Antibody Fv variants against a DUF6429 domain-containing protein

The starting design is an antibody Fv that sits over a loop and the neighbouring helix and strand of a DUF6429 domain-containing protein from Pseudomonadota. All structures and outcomes here are model predictions, untested by experiment.

Target sequence: MKPGDTAQNRPKQENEGKMALDTDKIDDAALAILSLTLHYGDQIWKGVDWAITDRLHDKSLIENPRCKAKSLTLTPEGIERARAILEREFRMAE

Starting design: VH: EVQLVQSGAEVKKPGESLKISCKGSGYSFTMFTIGWVRQMPGKGLEWMGVIAIIVSDARYSPSFQGQVTISADKSITTAYLQWSSLKASDTAMYYCARPDSLTGRELEYWGQGTLVTVSS VL: DIVMTQTPLSSPVTLGQPASISCRSSQSLLKSNGSTFLSWLQQRPGQPPRLLIYKVSNRLSGVPDRFSGSGAGTDFTLKISRVEAEDVGVYYCMQLSGDHATFGGGTKVEIK

The two are predicted to dock like this:
């Protein structure tokens, strides 16, 4: 038997600008979308918040995002992960 | 089958504008970039620039920055190369090409080329 | 810009004999992560360019195994082990390590 805990009886979570989101899933989505701009082997357009690109860098999926180049550089692991996400989550059924 | 079909040959005079096209088919147009390559008569290949279709933004080799405009229309799966004022030195064959950067196969698919002749 | 220098400019070859084309870059194409984005293109007379080799040594599907690519750093080679009549054309190396691609000047392979 579950304890008497139900969502309706708990204090309401604070939603004021702080929805609890899975940042790993956010980072995967960003990597997949940015990979649609992939060019020159391993280059992608910049275009998302620095927090996301900093985390992608911390995960070794991109090179240093804080340089002055117009593009971000995917690592080989970043390219492979982008391909896997696209195949797993975004491929149309045949 | 992936195809890039370019617009037909052009004969122009210096100072005229021109917009040539590259229509992609057989693939999801927004998933890839399109590059443009110039080949002057009897000469080698020169990279002009690339457009990321999904964001409609182009980047140019330094010698072509400000000389041409690369653009696209997603609704008709077409990329463009455009001059506001042609010069005789723009006489060349122009190719579009599509990479597959996720596999490293850069410039795997090529258009048939558009010959542009600019003369008085 | 990364300058790509090809030698020779022209390579007349007897049918069935090998040809070797050199491409040298003005700076290393080896990225810190171990990748090297160096491709070889073939342009037959009157045709658009065609990708043969990507990432130094990978043949595109449908390219005969008589074509092979090798090299590292600044020095790269395309070899044709036995030249056939259909191999006549101009061959270009192309690099993708910077903000834009650059091509070598081309090597004309012809039958003598």

Numbering is sequential along each chain. Antibody residues are labelled heavy or light, and all others belong to the target.

Target Tyr40 lies between the antibody chains, surrounded by heavy Trp47, heavy Val50, heavy Glu106, light Leu96 and light His100. On one side, CDR-H1 and CDR-H2 cover Leu36, Thr37 and Trp45. On the other, CDR-L1 meets Gly41 and Asp42, with a salt bridge from light Lys31 to Asp42. Each mutant is made from, and compared with, the best design so far, called the parent.

1. Heavy R59E with heavy S101G is predicted to bind worse. In the parent, heavy Arg59 lies against Trp45 and Lys70 and hydrogen-bonds to Ser71 and the Lys70 backbone, while heavy Ser101 bonds to the Leu38 backbone. The mutant cannot be placed reliably. Losing these hydrogen-bond donors is a plausible cause, but neither mutation is isolated.

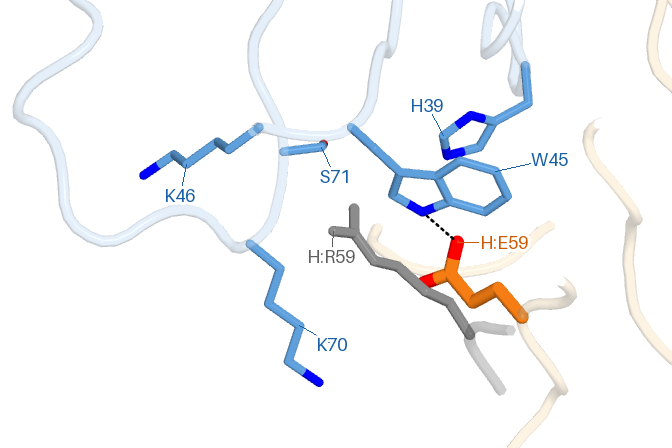
Heavy R59E near target Trp45, Lys70 and Ser71, with the old side chain gray, the new one orange and target residues blue. In every panel, a dashed line is a polar contact in that particular model; a bond that most other predictions lack is treated as absent in the text.

2. Heavy T33P with heavy A52S underperforms in silico. Both original residues contact Thr37, and heavy Ala52 also meets Trp45. The mutant's pose is uncertain, so any explanation is tentative: proline may distort CDR-H1, or the serine hydroxyl may be poorly accommodated beside the indole ring.

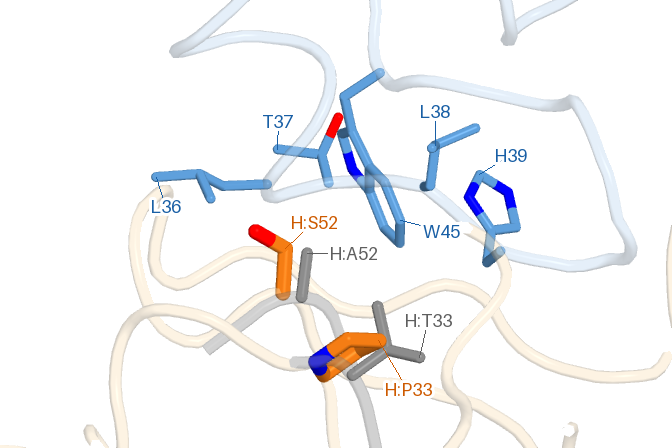
Heavy T33P and A52S near target Thr37, His39 and Trp45.

3. The light D99L and H100L mutant is predicted to bind worse. Light His100 rests against Tyr40 in the parent, while light Asp99 only grazes it. No dependable pose shows what the leucines do. Adjacent hydrophobic side chains in place of polar ones might change how CDR-L3 folds.

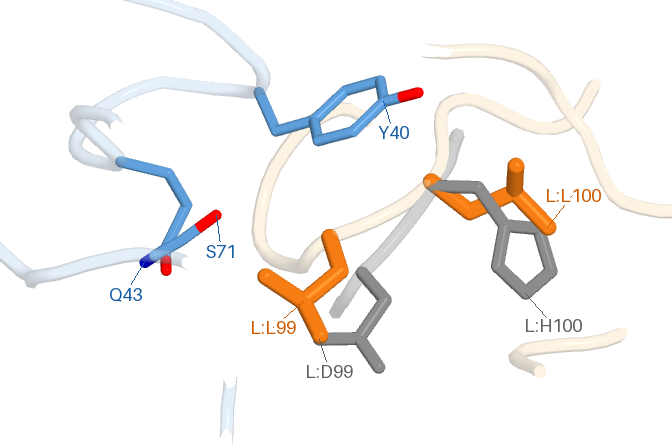
Light D99L and H100L beside target Tyr40, Gln43 and Ser71.

4. Combining heavy D57A with light N33D gives worse predicted binding. Heavy Asp57 lies against Trp45 and hydrogen-bonds to it, while light Asn33 bonds to Glu63 and contacts Pro76. The new contacts are unresolved, but alanine cannot make a side-chain hydrogen bond, and an aspartate near Glu63 could be repelled.

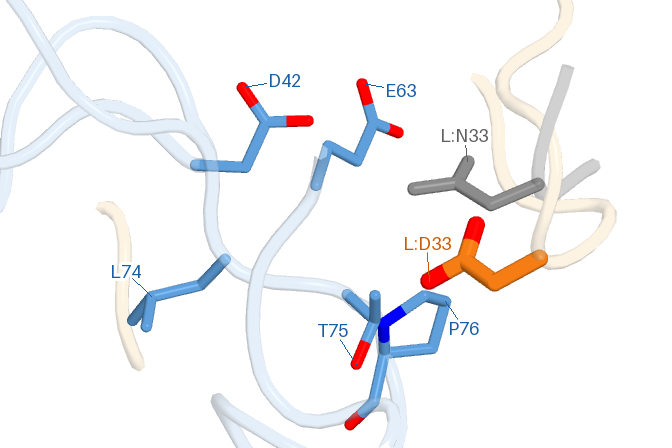
Light N33D, overlaid on the parent's pose, near target Asp42, Glu63 and Pro76.

5. Heavy D57L with light G98L underperforms the parent in silico. Leucine resembles aspartate in shape but cannot reproduce the hydrogen bond from heavy Asp57 to Trp45. Light Gly98 only brushes Tyr40 and Gln43. The mutant has no reliable pose, though its shared loss with mutant 4 suggests that the Trp45 bond matters.

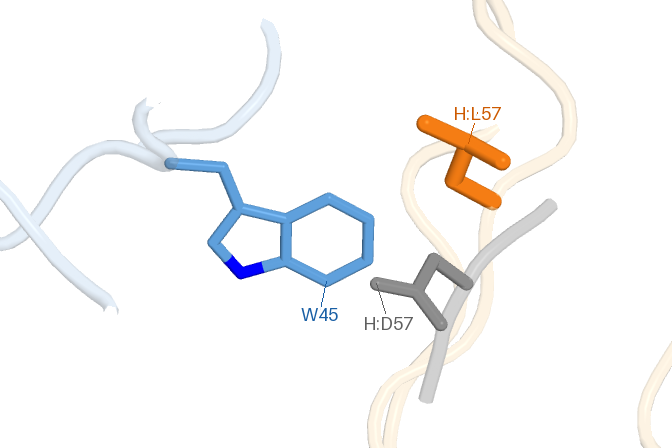
Heavy D57L next to target Trp45.

6. Heavy T33V with heavy L102R is predicted to bind better and becomes the parent. Heavy Val33 keeps the Thr37 contact and adds His39. Where heavy Leu102 made a backbone hydrogen bond to Arg83, the arginine bonds to the Ser35 backbone and lies along Leu38. Heavy Ser101 also gains contact with His39 and Gly41, including a bond to the Gly41 backbone. A methyl replacing a hydroxyl may improve packing, and arginine offers a long nonpolar stem with a donor tip, but their contributions cannot be separated.

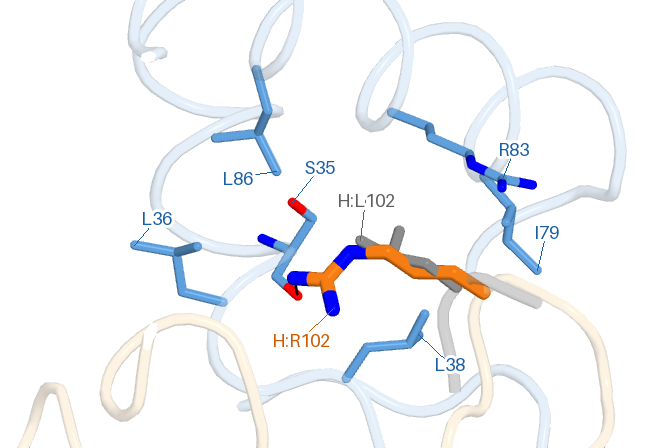
Heavy L102R among target Ser35, Leu38 and Arg83.

7. Heavy V55I outperforms the parent in silico and is carried forward. Valine contacts Thr37, whereas isoleucine, longer by one carbon, reaches Trp45 as well. As the only mutation it accounts for the gain, probably by covering more of the indole while keeping the same branching near the backbone.

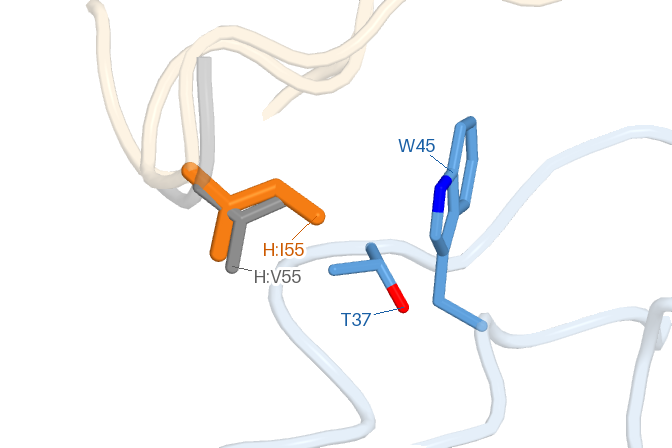
Heavy V55I beside target Thr37 and Trp45.

8. With light L96M and A101P, the Fv is predicted to bind better, and both mutations join the parent. Light Met96 retains leucine's contact with Tyr40, and light Pro101 sits against a residue that alanine hardly reached. The light Gly98 backbone also gains a hydrogen bond to Gln43. Flexible methionine and rigid proline may together fit the tyrosine more closely.

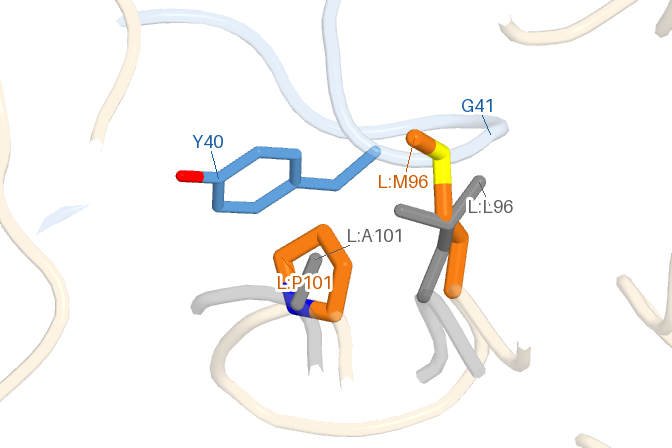
Light L96M and A101P near target Tyr40 and Gly41.

9. Heavy V33E with light N33Y is predicted to bind far worse. In the current parent, heavy Val33 contacts His39, and light Asn33 bonds to Asp42 and touches Pro76. The glutamate keeps His39 and bonds to the Tyr40 backbone, while the tyrosine meets Pro76 and Ile79 but loses the Asp42 bond. The Fv also adopts a different pose. A partly buried charge or the bulky ring could outweigh the added contacts.

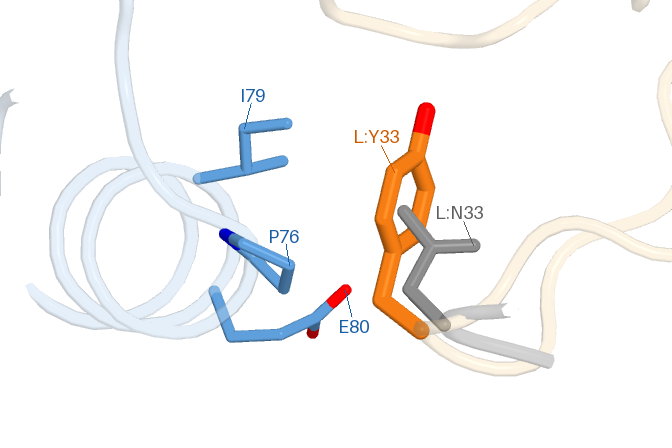
Light N33Y near target Pro76, Ile79 and Glu80, with the parent overlaid on the mutant's pose.

10. Light G98L leaves predicted binding about the same, and the parent stays. The backbone bond to Gln43 disappears, as does a bond from light Ser32 to Glu63, and leucine finds no lasting contact. These bonds appear dispensable. The result also points to heavy D57L as the problem in mutant 5, although that mutant has an earlier parent.

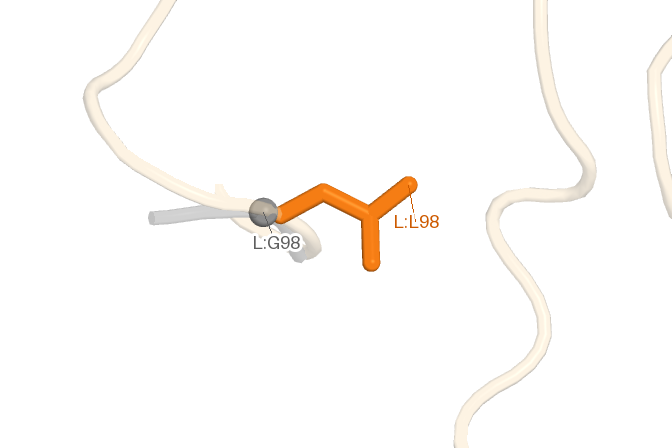
Light G98L, with no target residue near enough to draw.

11. Light D99E performs on a par with the parent in silico and is not kept. Either acid makes only glancing contact with Tyr40, so the extra length seems to offer little. The bond from light Gly98 to Gln43 is again lost without evident cost.

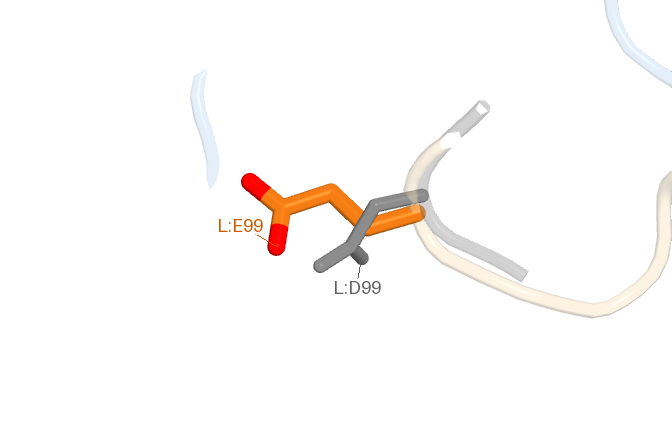
Light D99E, with no target residue within drawing range.

12. Heavy V33E with heavy R102L underperforms by a wide margin in silico. The mutations replace the valine against His39 and the arginine that engages Ser35 and Leu38, and no trustworthy pose results. Heavy Glu33 is shared with mutant 9, suggesting that charge is unwelcome there, but the return to leucine may also contribute.

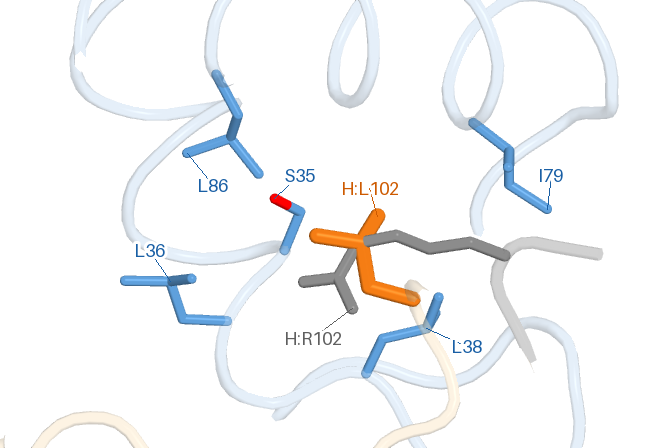
Heavy R102L near target Ser35, Leu38 and Ile79.

13. Light G98N with light H100G is predicted to bind about as well as the parent, which is retained. Light Asn98 contacts and hydrogen-bonds to Gln43, while light Gly100 gives up most of histidine's contact with Tyr40. Elsewhere, some contacts with His39, Asp42 and Glu63 lapse, and heavy Arg59 nears the like charge of Lys70. The asparagine may offset these changes, or the histidine may contribute little.

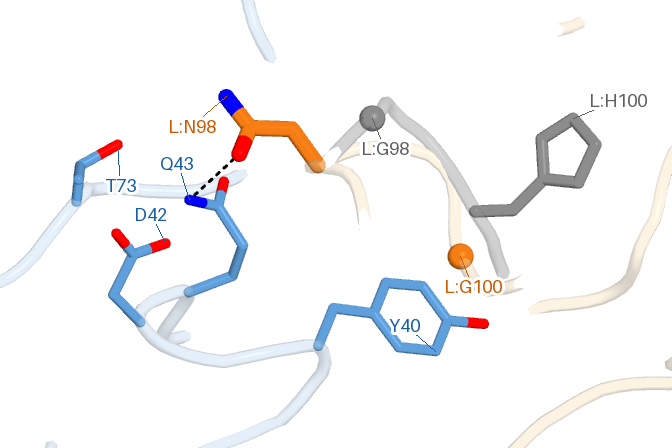
Light G98N and H100G near target Tyr40, Asp42 and Gln43.

14. Predicted binding is far worse with heavy A58Y and R59V. Heavy Tyr58, like the alanine, scarcely reaches Trp45. Heavy Val59 still meets Trp45 but loses arginine's interactions with Lys70 and Ser71. Light-chain bonds to Gln43 and Glu63 also go, and new heavy-chain contacts with Leu36 and Leu86 do not compensate. Arginine's reach and donor groups are the likeliest loss, consistent with mutant 1.

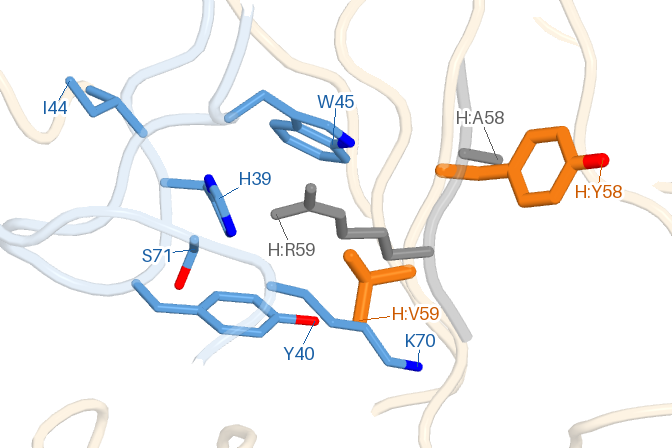
Heavy A58Y and R59V beside target Trp45, Lys70 and Ser71.

15. Heavy V33F with heavy R59W greatly underperforms in silico. Large rings replace the compact valine at His39 and the arginine spanning Trp45, Lys70 and Ser71. The mutant's placement is uncertain. Phenylalanine may crowd its site, and rigid tryptophan is unlikely to reproduce arginine's hydrogen bonds.

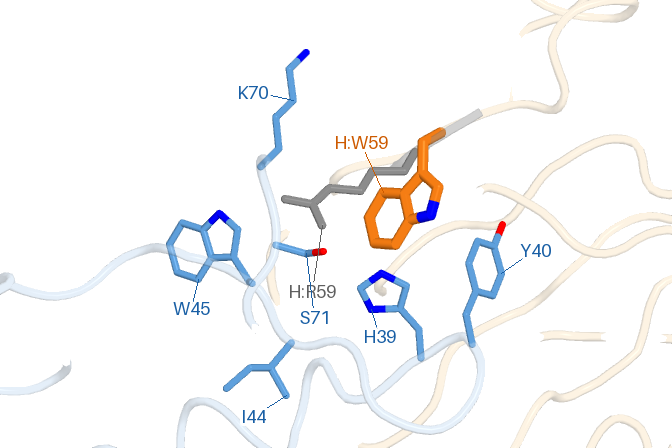
Heavy R59W near target Trp45, Lys70 and Ser71.

16. The heavy R102N and light F37I mutant is predicted to bind far worse. Heavy Asn102 loses the Ser35 bond and only skims Leu38, Ile79 and Arg83. Light Ile37 keeps Gly41 but loses Asp42. Other packing against His39, Asp42 and Pro76 falls away, although heavy Met31 gains Leu36. Both replacements may be too short to hold their parts of the interface.

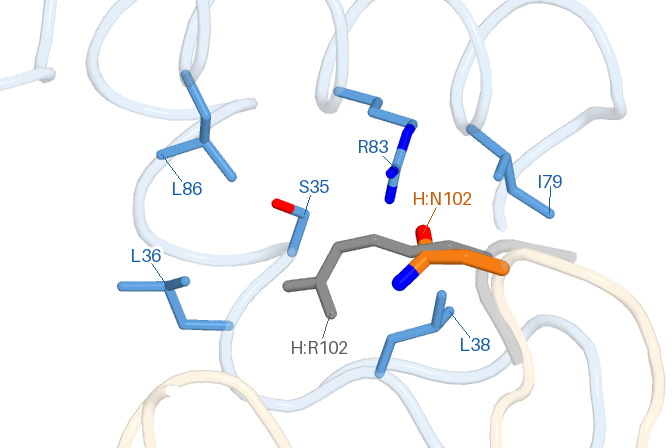
Heavy R102N among target Ser35, Leu38, Ile79 and Arg83.

17. Light G98L with light P101F underperforms in silico. Light Leu98 again loses the Gln43 bond, light Phe101 still contacts Tyr40, and heavy Met31 gains Leu36. Since light G98L alone is neutral, the phenylalanine is the likely cause, at least in this pairing. The contacts do not explain why, though proline may help shape the loop.

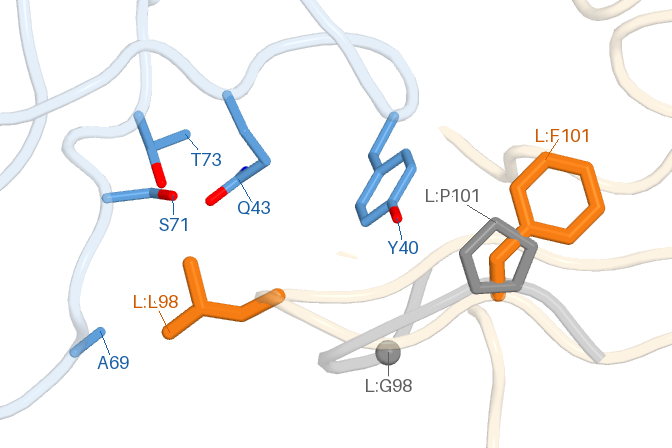
Light G98L and P101F near target Tyr40, Gln43 and Ser71, with the parent overlaid on the mutant's pose.

The best design overall is mutant 8, which carries heavy T33V, V55I and L102R with light L96M and A101P. It is predicted to bind far better than the start, and its interface is modelled with confidence.

Final design: VH: EVQLVQSGAEVKKPGESLKISCKGSGYSFTMFVIGWVRQMPGKGLEWMGVIAIIISDARYSPSFQGQVTISADKSITTAYLQWSSLKASDTAMYYCARPDSRTGRELEYWGQGTLVTVSS VL: DIVMTQTPLSSPVTLGQPASISCRSSQSLLKSNGSTFLSWLQQRPGQPPRLLIYKVSNRLSGVPDRFSGSGAGTDFTLKISRVEAEDVGVYYCMQMSGDHPTFGGGTKVEIK

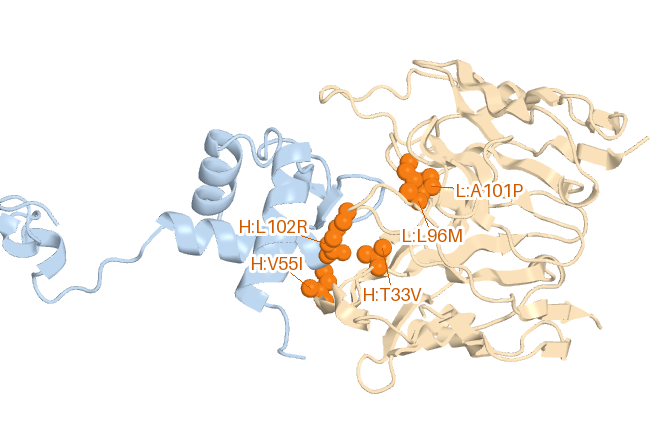
The final complex, with the target pale blue, the Fv pale orange and side chains that differ from the start as orange spheres.

The predictions favor a binder that encloses Tyr40 and covers Trp45. Around Tyr40, heavy Trp47 supplies a hydrogen bond, while heavy Val50, light Met96 and light Pro101 provide nonpolar surface. Across Thr37, His39 and Trp45, the preference is for modest aliphatic side chains: heavy Val33, heavy Ala52 and heavy Ile55, the last being the only gain traced to a single mutation.

Around this core, the favored polar residues are an acceptor for Trp45 at heavy Asp57 and long donors at heavy Arg59 and heavy Arg102, which reach the Lys70 and Ser35 backbones. Heavy Ser101 and heavy Glu106 bond to the Gly41 backbone, while Asp42 is met by positive light Lys31, neutral polar light Asn33 and aromatic light Phe37. Light Gly98 and light Asp99 tolerate some change.

The predictions disfavor replacing either arginine or heavy Asp57, and putting an acid, proline or large ring at heavy position 33. They also argue against an acid or bulky ring at light position 33, a smaller side chain at light position 37, and phenylalanine in place of light Pro101. Most of these cautions rest on paired mutations, so the share of any one position remains an inference.